The binder covers an acidic helical face of an acetyltransferase from Bacteroidota, together with a lysine-rich helix end and nearby loops. The binder is a nanobody, and both chains are numbered sequentially, without an antibody numbering scheme. Every structure and binding outcome here is computed from modelled interfaces, not measured.

Target sequence: MKTAKELMLASEPYRAMGKELFEDRQYAKEELYKYNSLAPSKIKERNQIIKKLFAKTGSRLFIEPPFRCDYGYNIEIGDNFYANYNCTILDGAKVSIGENVMFAPNVSLFTAGHPIHATPRNEGVGICLSYYYRRQCMDRR

Starting nanobody: QVQLVESGGGLVQVGGSLRLSCVVSGSVSSGGRMGWYRQAPGKRREMVADIWPNGRANYAGSVKGRFTISRDNAKKTSYLQMNNVKPEDTGVYYCRLRSSDVYWGQGTQVTVSS

Each candidate is compared with the parent, the best design up to that point. Swaps are always in the binder, and the residues they touch belong to the target.

## Candidate 1

Trp52Gln/Pro53Leu alters CDR2, where Trp52 lies against target Glu23, Asp24 and Tyr27, and Pro53 also meets Tyr27. When introduced into this binder, the pair is predicted to impair binding severely. No reliable pose emerges. Losing the rings that cover Tyr27 may be the cause, though the swaps cannot be separated.

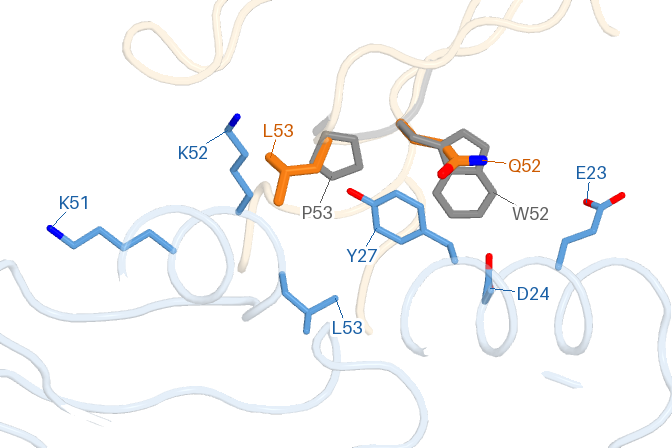
Trp52Gln/Pro53Leu overlaid on the parent's pose near target Glu23, Asp24 and Tyr27, with old side chains gray, new ones orange and target residues blue. Each close-up shows one of several predicted models, with close polar atoms joined by dashes; the text counts only contacts that most of the models share.

## Candidate 2

Arg33Lys/Ser99Thr changes a CDR1 arginine that forms salt bridges with target Glu23 and Asp24, and a CDR3 serine whose backbone hydrogen-bonds to Lys5. Upon these swaps, the complex is predicted to form less readily. Lys33 pairs with Glu20 instead, Thr99 only grazes Tyr73 and Asn74, and binder Trp52 leaves Glu23. The new pairing apparently does not repay the lost contacts.

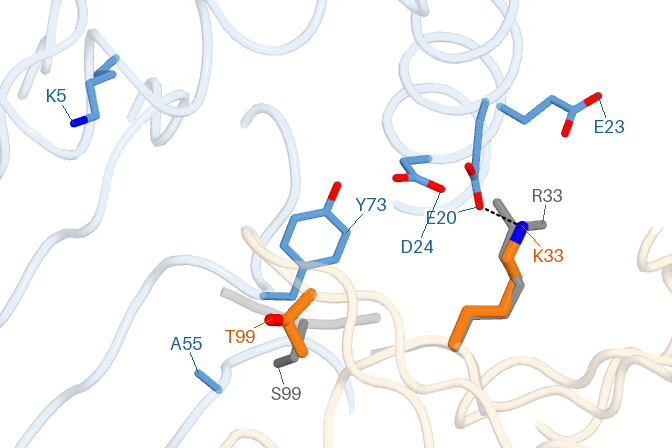
Arg33Lys/Ser99Thr with target Lys5, Glu20, Glu23, Asp24 and Tyr73.

## Candidate 3

In CDR3, Arg96 pairs with target Glu20, and Arg98 with Glu20 and Asp24. The swaps examined here are Arg96Asn/Arg98Gly: predicted binding worsens sharply. The model cannot place the binder with any certainty, probably because neutral residues leave this acidic patch short of positive partners.

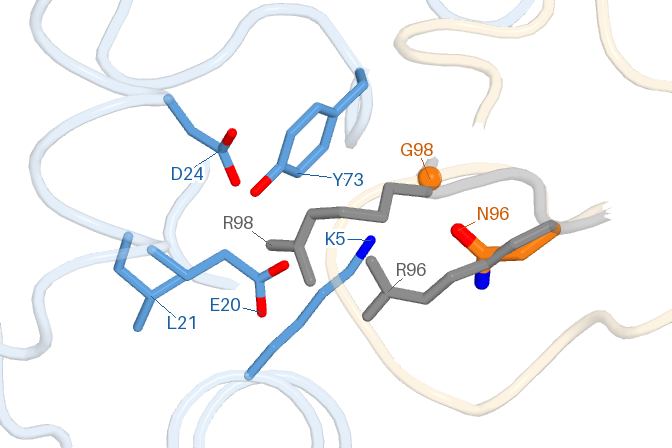
Arg96Asn/Arg98Gly overlaid on the parent's pose near target Glu20, Asp24 and Tyr73.

## Candidate 4

Gly31Asn/Ser99Asp replaces a CDR1 glycine that skims target Lys52, Leu53, Phe54 and Tyr73, and the serine bonded to Lys5. In this binder, the pair is expected to impair binding greatly, and no dependable pose results. Asparagine may crowd the close approach to the target, while aspartate brings negative charge into a loop facing acids.

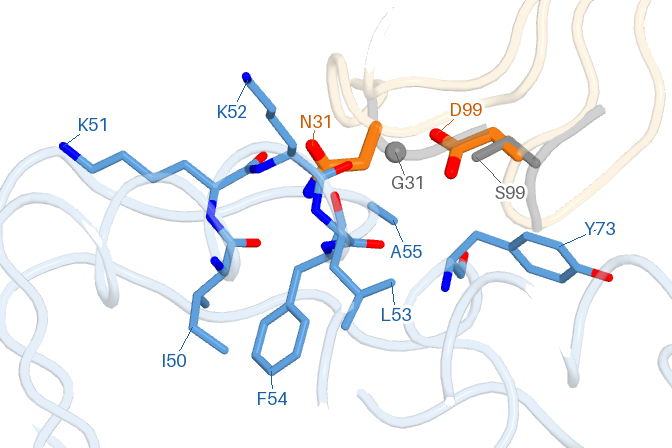
Gly31Asn/Ser99Asp overlaid on the parent's pose near target Lys52, Leu53, Phe54 and Tyr73.

## Candidate 5

Ser29Phe/Trp52Phe changes a CDR1 serine resting on target Ala55 and the tryptophan spanning Glu23, Asp24 and Tyr27. Upon these swaps, the modelled complex forms more readily, and this candidate becomes the parent. Phe29 only brushes Ala55, while Phe52 keeps the contact with Tyr27. A smaller ring may suit the tyrosine while covering less of the acids, but neither swap can be credited alone.

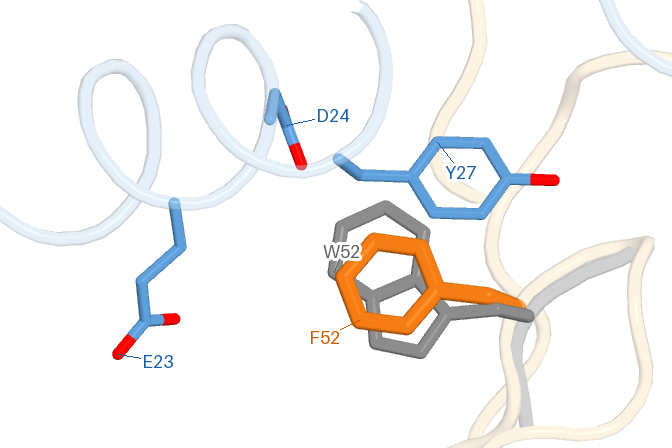
Trp52Phe with target Glu23, Asp24 and Tyr27.

## Candidate 6

Binder Ser30 hydrogen-bonds to the target backbone at Lys51, Phe54 and Ala55, and Phe52 sits against Tyr27. For Ser30Glu/Phe52Leu, the computed consequence is much worse binding, with no trustworthy pose. Glutamate cannot donate hydrogen bonds as the serine hydroxyl does, and leucine offers Tyr27 no flat face. Either could explain the loss.

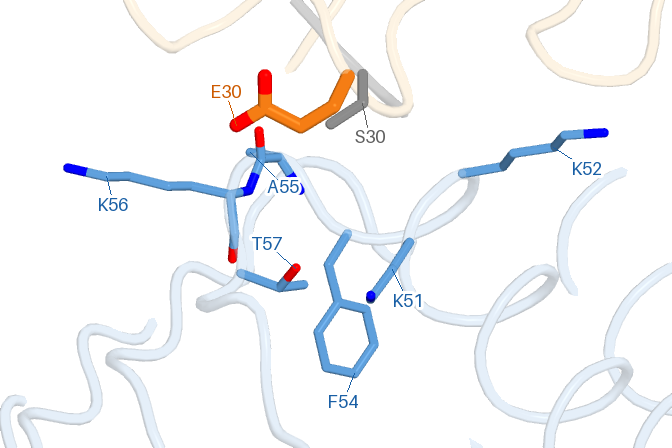
Ser30Glu overlaid on the parent's pose near target Lys51, Phe54 and Ala55.

## Candidate 7

Gly31Pro/Arg33Lys alters CDR1. Gly31 makes a backbone-to-backbone hydrogen bond with target Lys52, while Arg33 bonds to the Glu20 backbone and pairs with Glu23 and Asp24. When introduced, these swaps are predicted to impair binding.

The binder shifts, with Lys33 pairing with Glu20 and Asp24, and Pro31 only skirting Lys51 and Lys52. Binder Ser30 gains hydrogen bonds, but binder Asn54 loses its backbone bond to Tyr27. Proline lacks an amide hydrogen and stiffens the loop, which may contribute to the displacement.

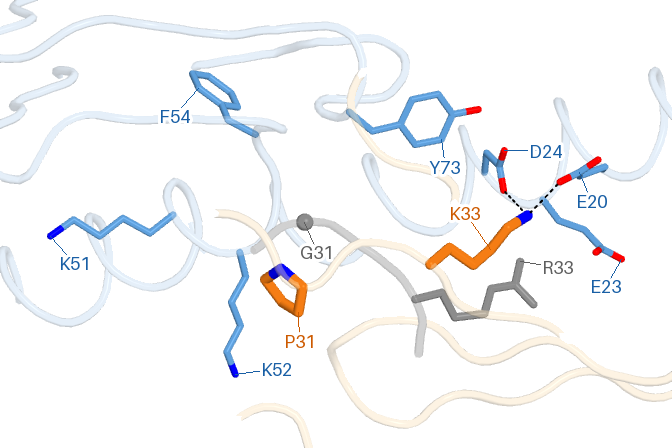
Gly31Pro/Arg33Lys with target Glu20, Glu23, Asp24, Lys51 and Lys52.

## Candidate 8

Phe52Arg/Pro53Gly replaces the residues lying on target Tyr27, of which Pro53 also touches Lys52. Upon these swaps, the complex is predicted to form about as readily, so the parent stays. Arg52 lies along Tyr27 and adds a salt bridge to Asp24, while Gly53 makes little contact. Binder Gly31 moves its backbone bond from target Lys52 to Phe54. Arginine's flat, charged end may partly stand in for a ring.

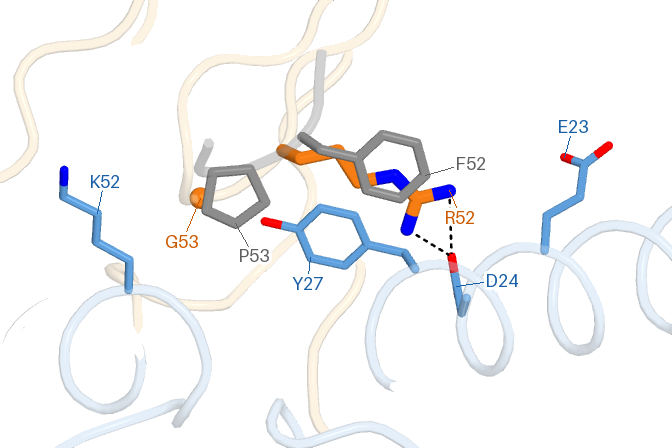
Phe52Arg/Pro53Gly with target Asp24, Tyr27 and Lys52.

## Candidate 9

Binder Arg33 engages target Glu20, Glu23 and Asp24, and Pro53 touches Tyr27 and Lys52. The pair under study is Arg33Lys/Pro53Gly: predicted binding improves, and this becomes the parent.

Lys33 pairs with Glu20 and Asp24, and Gly53 hardly meets the target. Binder Phe52 gains contact with Asp24, and Gly31 again bonds to target Phe54. Against that, binder Arg98 loses its bridge to Asp24, and binder Asp50 comes near the like-charged Glu20. Glycine may let the loops settle more closely. Since Arg33Lys also appears in weaker candidates, its value probably depends on context.

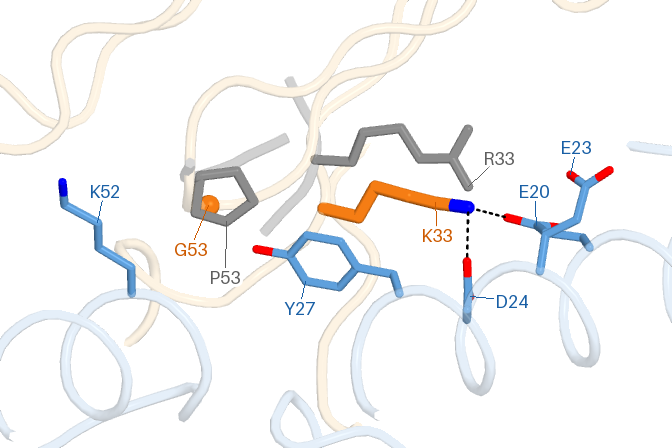
Arg33Lys/Pro53Gly with target Glu20, Asp24, Tyr27 and Lys52.

## Candidate 10

Phe52Val/Val102Ile changes the ring against target Asp24 and Tyr27, and a CDR3 valine with no lasting contact. Introduced together, they are computed to impair binding heavily. The binder repositions, putting Val52 on Tyr73 and Ile102 on Met17. New hydrogen bonds form, but those from binder Ser30, Gly31 and Asn54 to target Lys51, Phe54 and Tyr27, respectively, disappear. Valine may be too small to hold CDR2 in place.

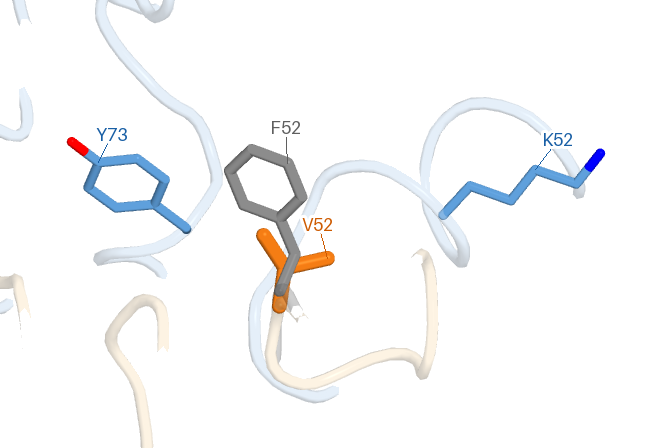
Phe52Val near target Lys52 and Tyr73, with the parent overlaid on the new pose.

## Candidate 11

Phe52Leu/Arg96His replaces the ring on target Asp24 and Tyr27 and an arginine paired with Glu20. Upon these swaps, the complex is expected to form far less readily, and its pose is unresolved. Histidine is shorter and mostly neutral, so it probably cannot maintain the salt bridge. Leucine at binder position 52 again accompanies a large loss.

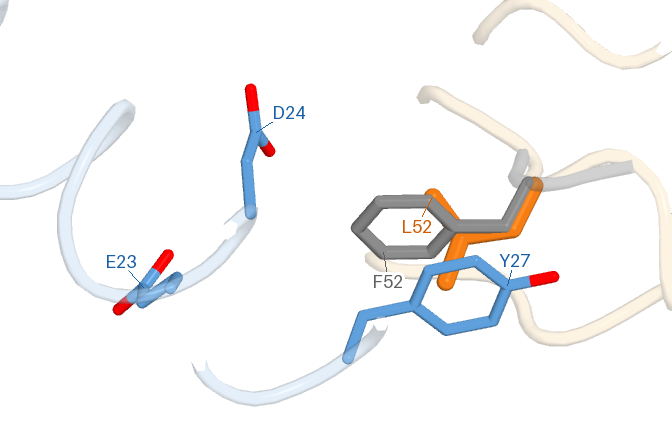
Phe52Leu overlaid on the parent's pose near target Glu23, Asp24 and Tyr27.

## Candidate 12

In CDR1, Ser27 touches target Lys56, and Gly31 bonds backbone to backbone with Phe54. The consequence of Ser27Tyr/Gly31Trp is a steep fall in predicted binding. The model finds no convincing placement. Where the backbones approach this closely, there is probably no room for tryptophan, although the tyrosine may contribute too.

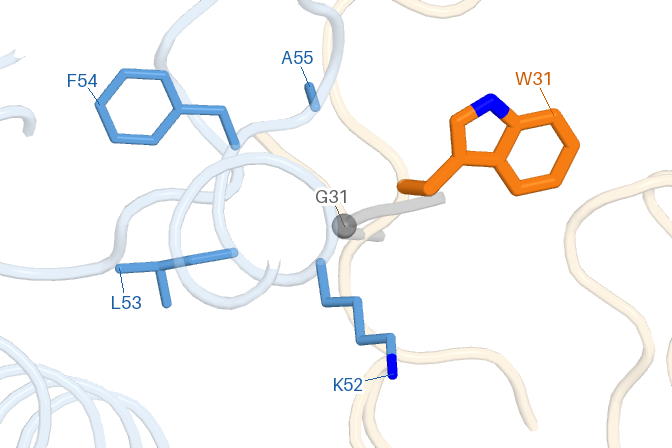
Gly31Trp overlaid on the parent's pose near target Lys52, Leu53, Phe54 and Ala55.

## Candidate 13

Ser27Tyr/Gly53Met changes the serine against target Lys56 and the glycine that skims target Tyr27 and Lys52. In this binder, the pair is predicted to impair binding severely. The new tyrosine only grazes Ala55, and Met53 rests on Lys52. Binder Asn54 loses its backbone bond to target Tyr27, suggesting that bulk next door pushes CDR2 away. Ser27Tyr, shared with the previous candidate, could also be responsible.

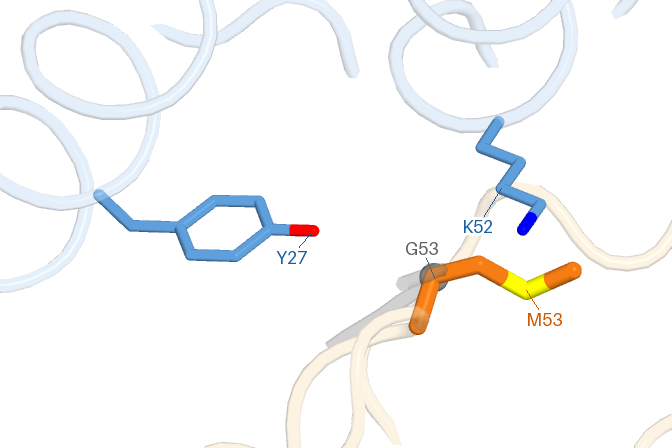
Gly53Met with target Tyr27 and Lys52.

## Candidate 14

Phe52Arg/Arg96Lys alters the ring on target Asp24 and Tyr27 and the arginine bridging to Glu20. Upon these swaps, the modelled complex forms less readily. Yet Arg52 keeps the ring's contacts and pairs with Asp24, Lys96 still pairs with Glu20, and binder Asp50 is no longer close to that acid. The contacts do not explain the decline.

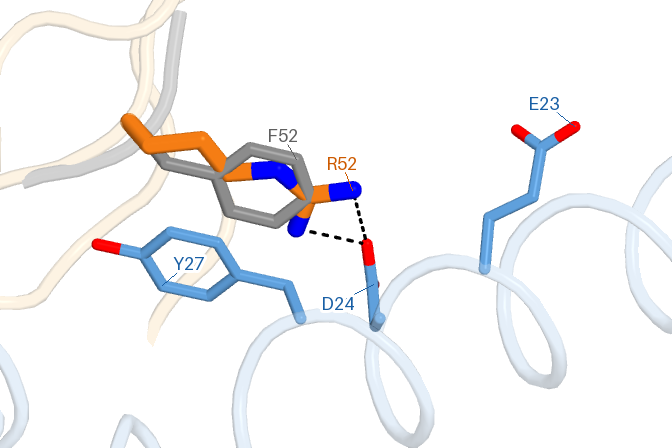
Phe52Arg with target Glu23, Asp24 and Tyr27.

## Candidate 15

Binder Phe52 covers target Asp24 and Tyr27, while Arg98 pairs with Glu20 and leans on Tyr73. With Phe52Val/Arg98Lys, computed binding worsens greatly. The pose moves, leaving Val52 on Tyr27 alone and Lys98 on Tyr73 without the salt bridge. Keeping the charge may not replace arginine's reach, though valine is an equally plausible cause.

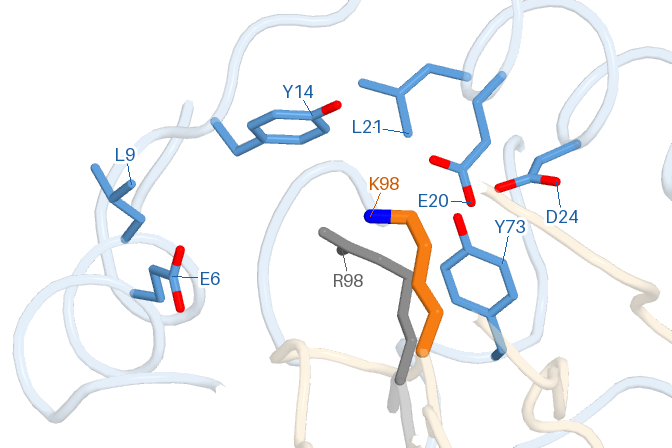
Arg98Lys with target Glu20, Asp24 and Tyr73.

## Candidate 16

Phe52Trp/Gly53Pro restores the starting residues where Phe52 meets target Asp24 and Tyr27, and Gly53 lightly touches Tyr27 and Lys52. When reintroduced, they are predicted to impair binding. Trp52 extends its contacts to Tyr73 and Pro53 presses on Lys52, but binder Asn54 loses its backbone bond to Tyr27. As with Met53, the added bulk may cost a hydrogen bond worth more than the extra contact.

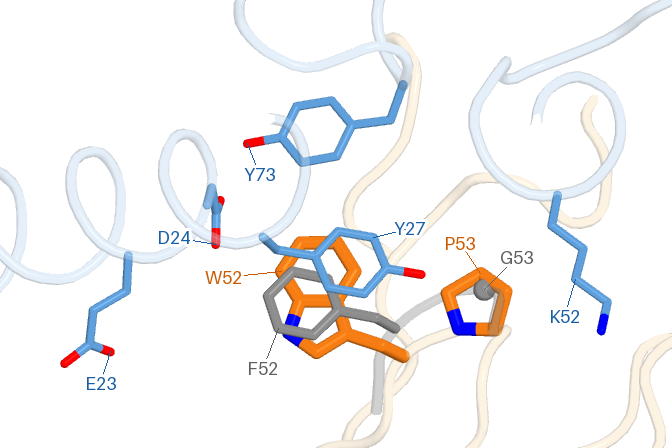
Phe52Trp/Gly53Pro with target Asp24, Tyr27, Lys52 and Tyr73.

## Candidate 17

Phe29Leu/Ser100Gly changes a ring that only brushes target Ala55, and a CDR3 serine that touches Lys94 and bonds backbone to backbone with Tyr73. Upon these swaps, the complex is predicted to form more readily, and both are kept.

Leu29 has no persistent contact, and Gly100 retains the backbone bond. Binder Lys33 now also lies against Asp24 and Tyr73, and binder Arg56 against Tyr27. Trimming side chains may allow a closer fit, though their separate effects are unknown.

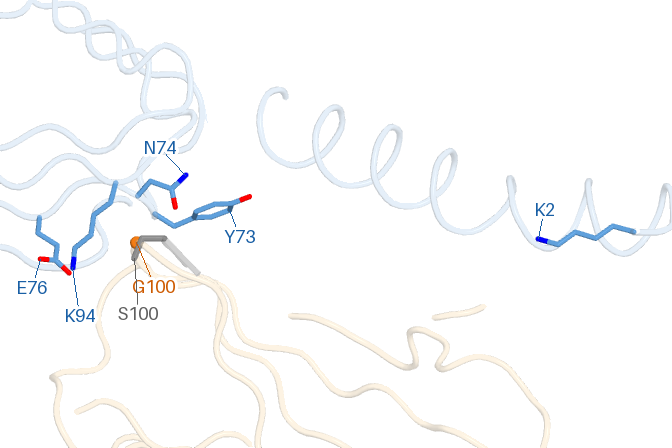
Ser100Gly with target Tyr73, Asn74 and Lys94.

## The resulting design

Candidate 17 is the best overall, carrying Ser29Leu/Arg33Lys/Trp52Phe/Pro53Gly/Ser100Gly relative to the start. Its predicted binding is far better than the starting nanobody's, and its interface is modelled with confidence.

Final nanobody: QVQLVESGGGLVQVGGSLRLSCVVSGSVLSGGKMGWYRQAPGKRREMVADIFGNGRANYAGSVKGRFTISRDNAKKTSYLQMNNVKPEDTGVYYCRLRSGDVYWGQGTQVTVSS

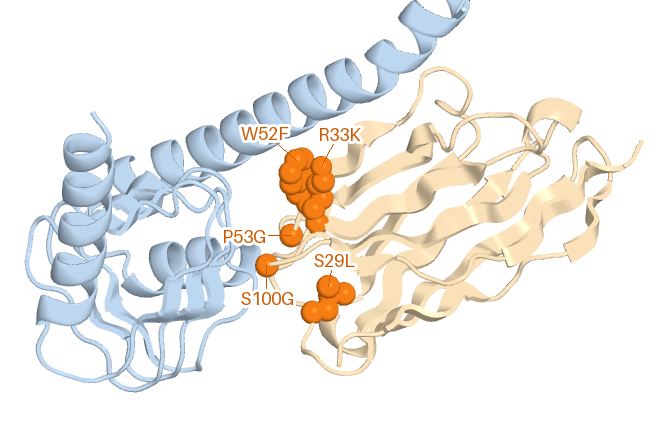
The whole final complex, with the target pale blue, the binder pale orange and side chains that differ from the start shown as orange spheres.

## What the target wants

The predictions favor positive side chains facing the acidic helix. Binder Arg96 and Arg98 pair with target Glu20, and Lys33 with both Glu20 and Asp24. On target Tyr27, they favor phenylalanine at binder position 52, followed by a small Gly53. That arrangement preserves binder Asn54's hydrogen bonds to Tyr27 and Glu31, and binder Arg56's salt bridge to Glu30, though neither of those binder residues is varied here.

Where the chains approach closely, the predictions favor small residues: binder Ser30 bonds to the backbone of target Lys51, Gly31 to that of Phe54, and Gly100 to that of Tyr73.

Because every candidate combines swaps, advice on single positions remains an inference. The modelled results argue against leucine, valine or glutamine at binder position 52, bulk at 27, 31 or 53, acids at 30 or 99, and replacing Arg96 or Arg98, even with lysine.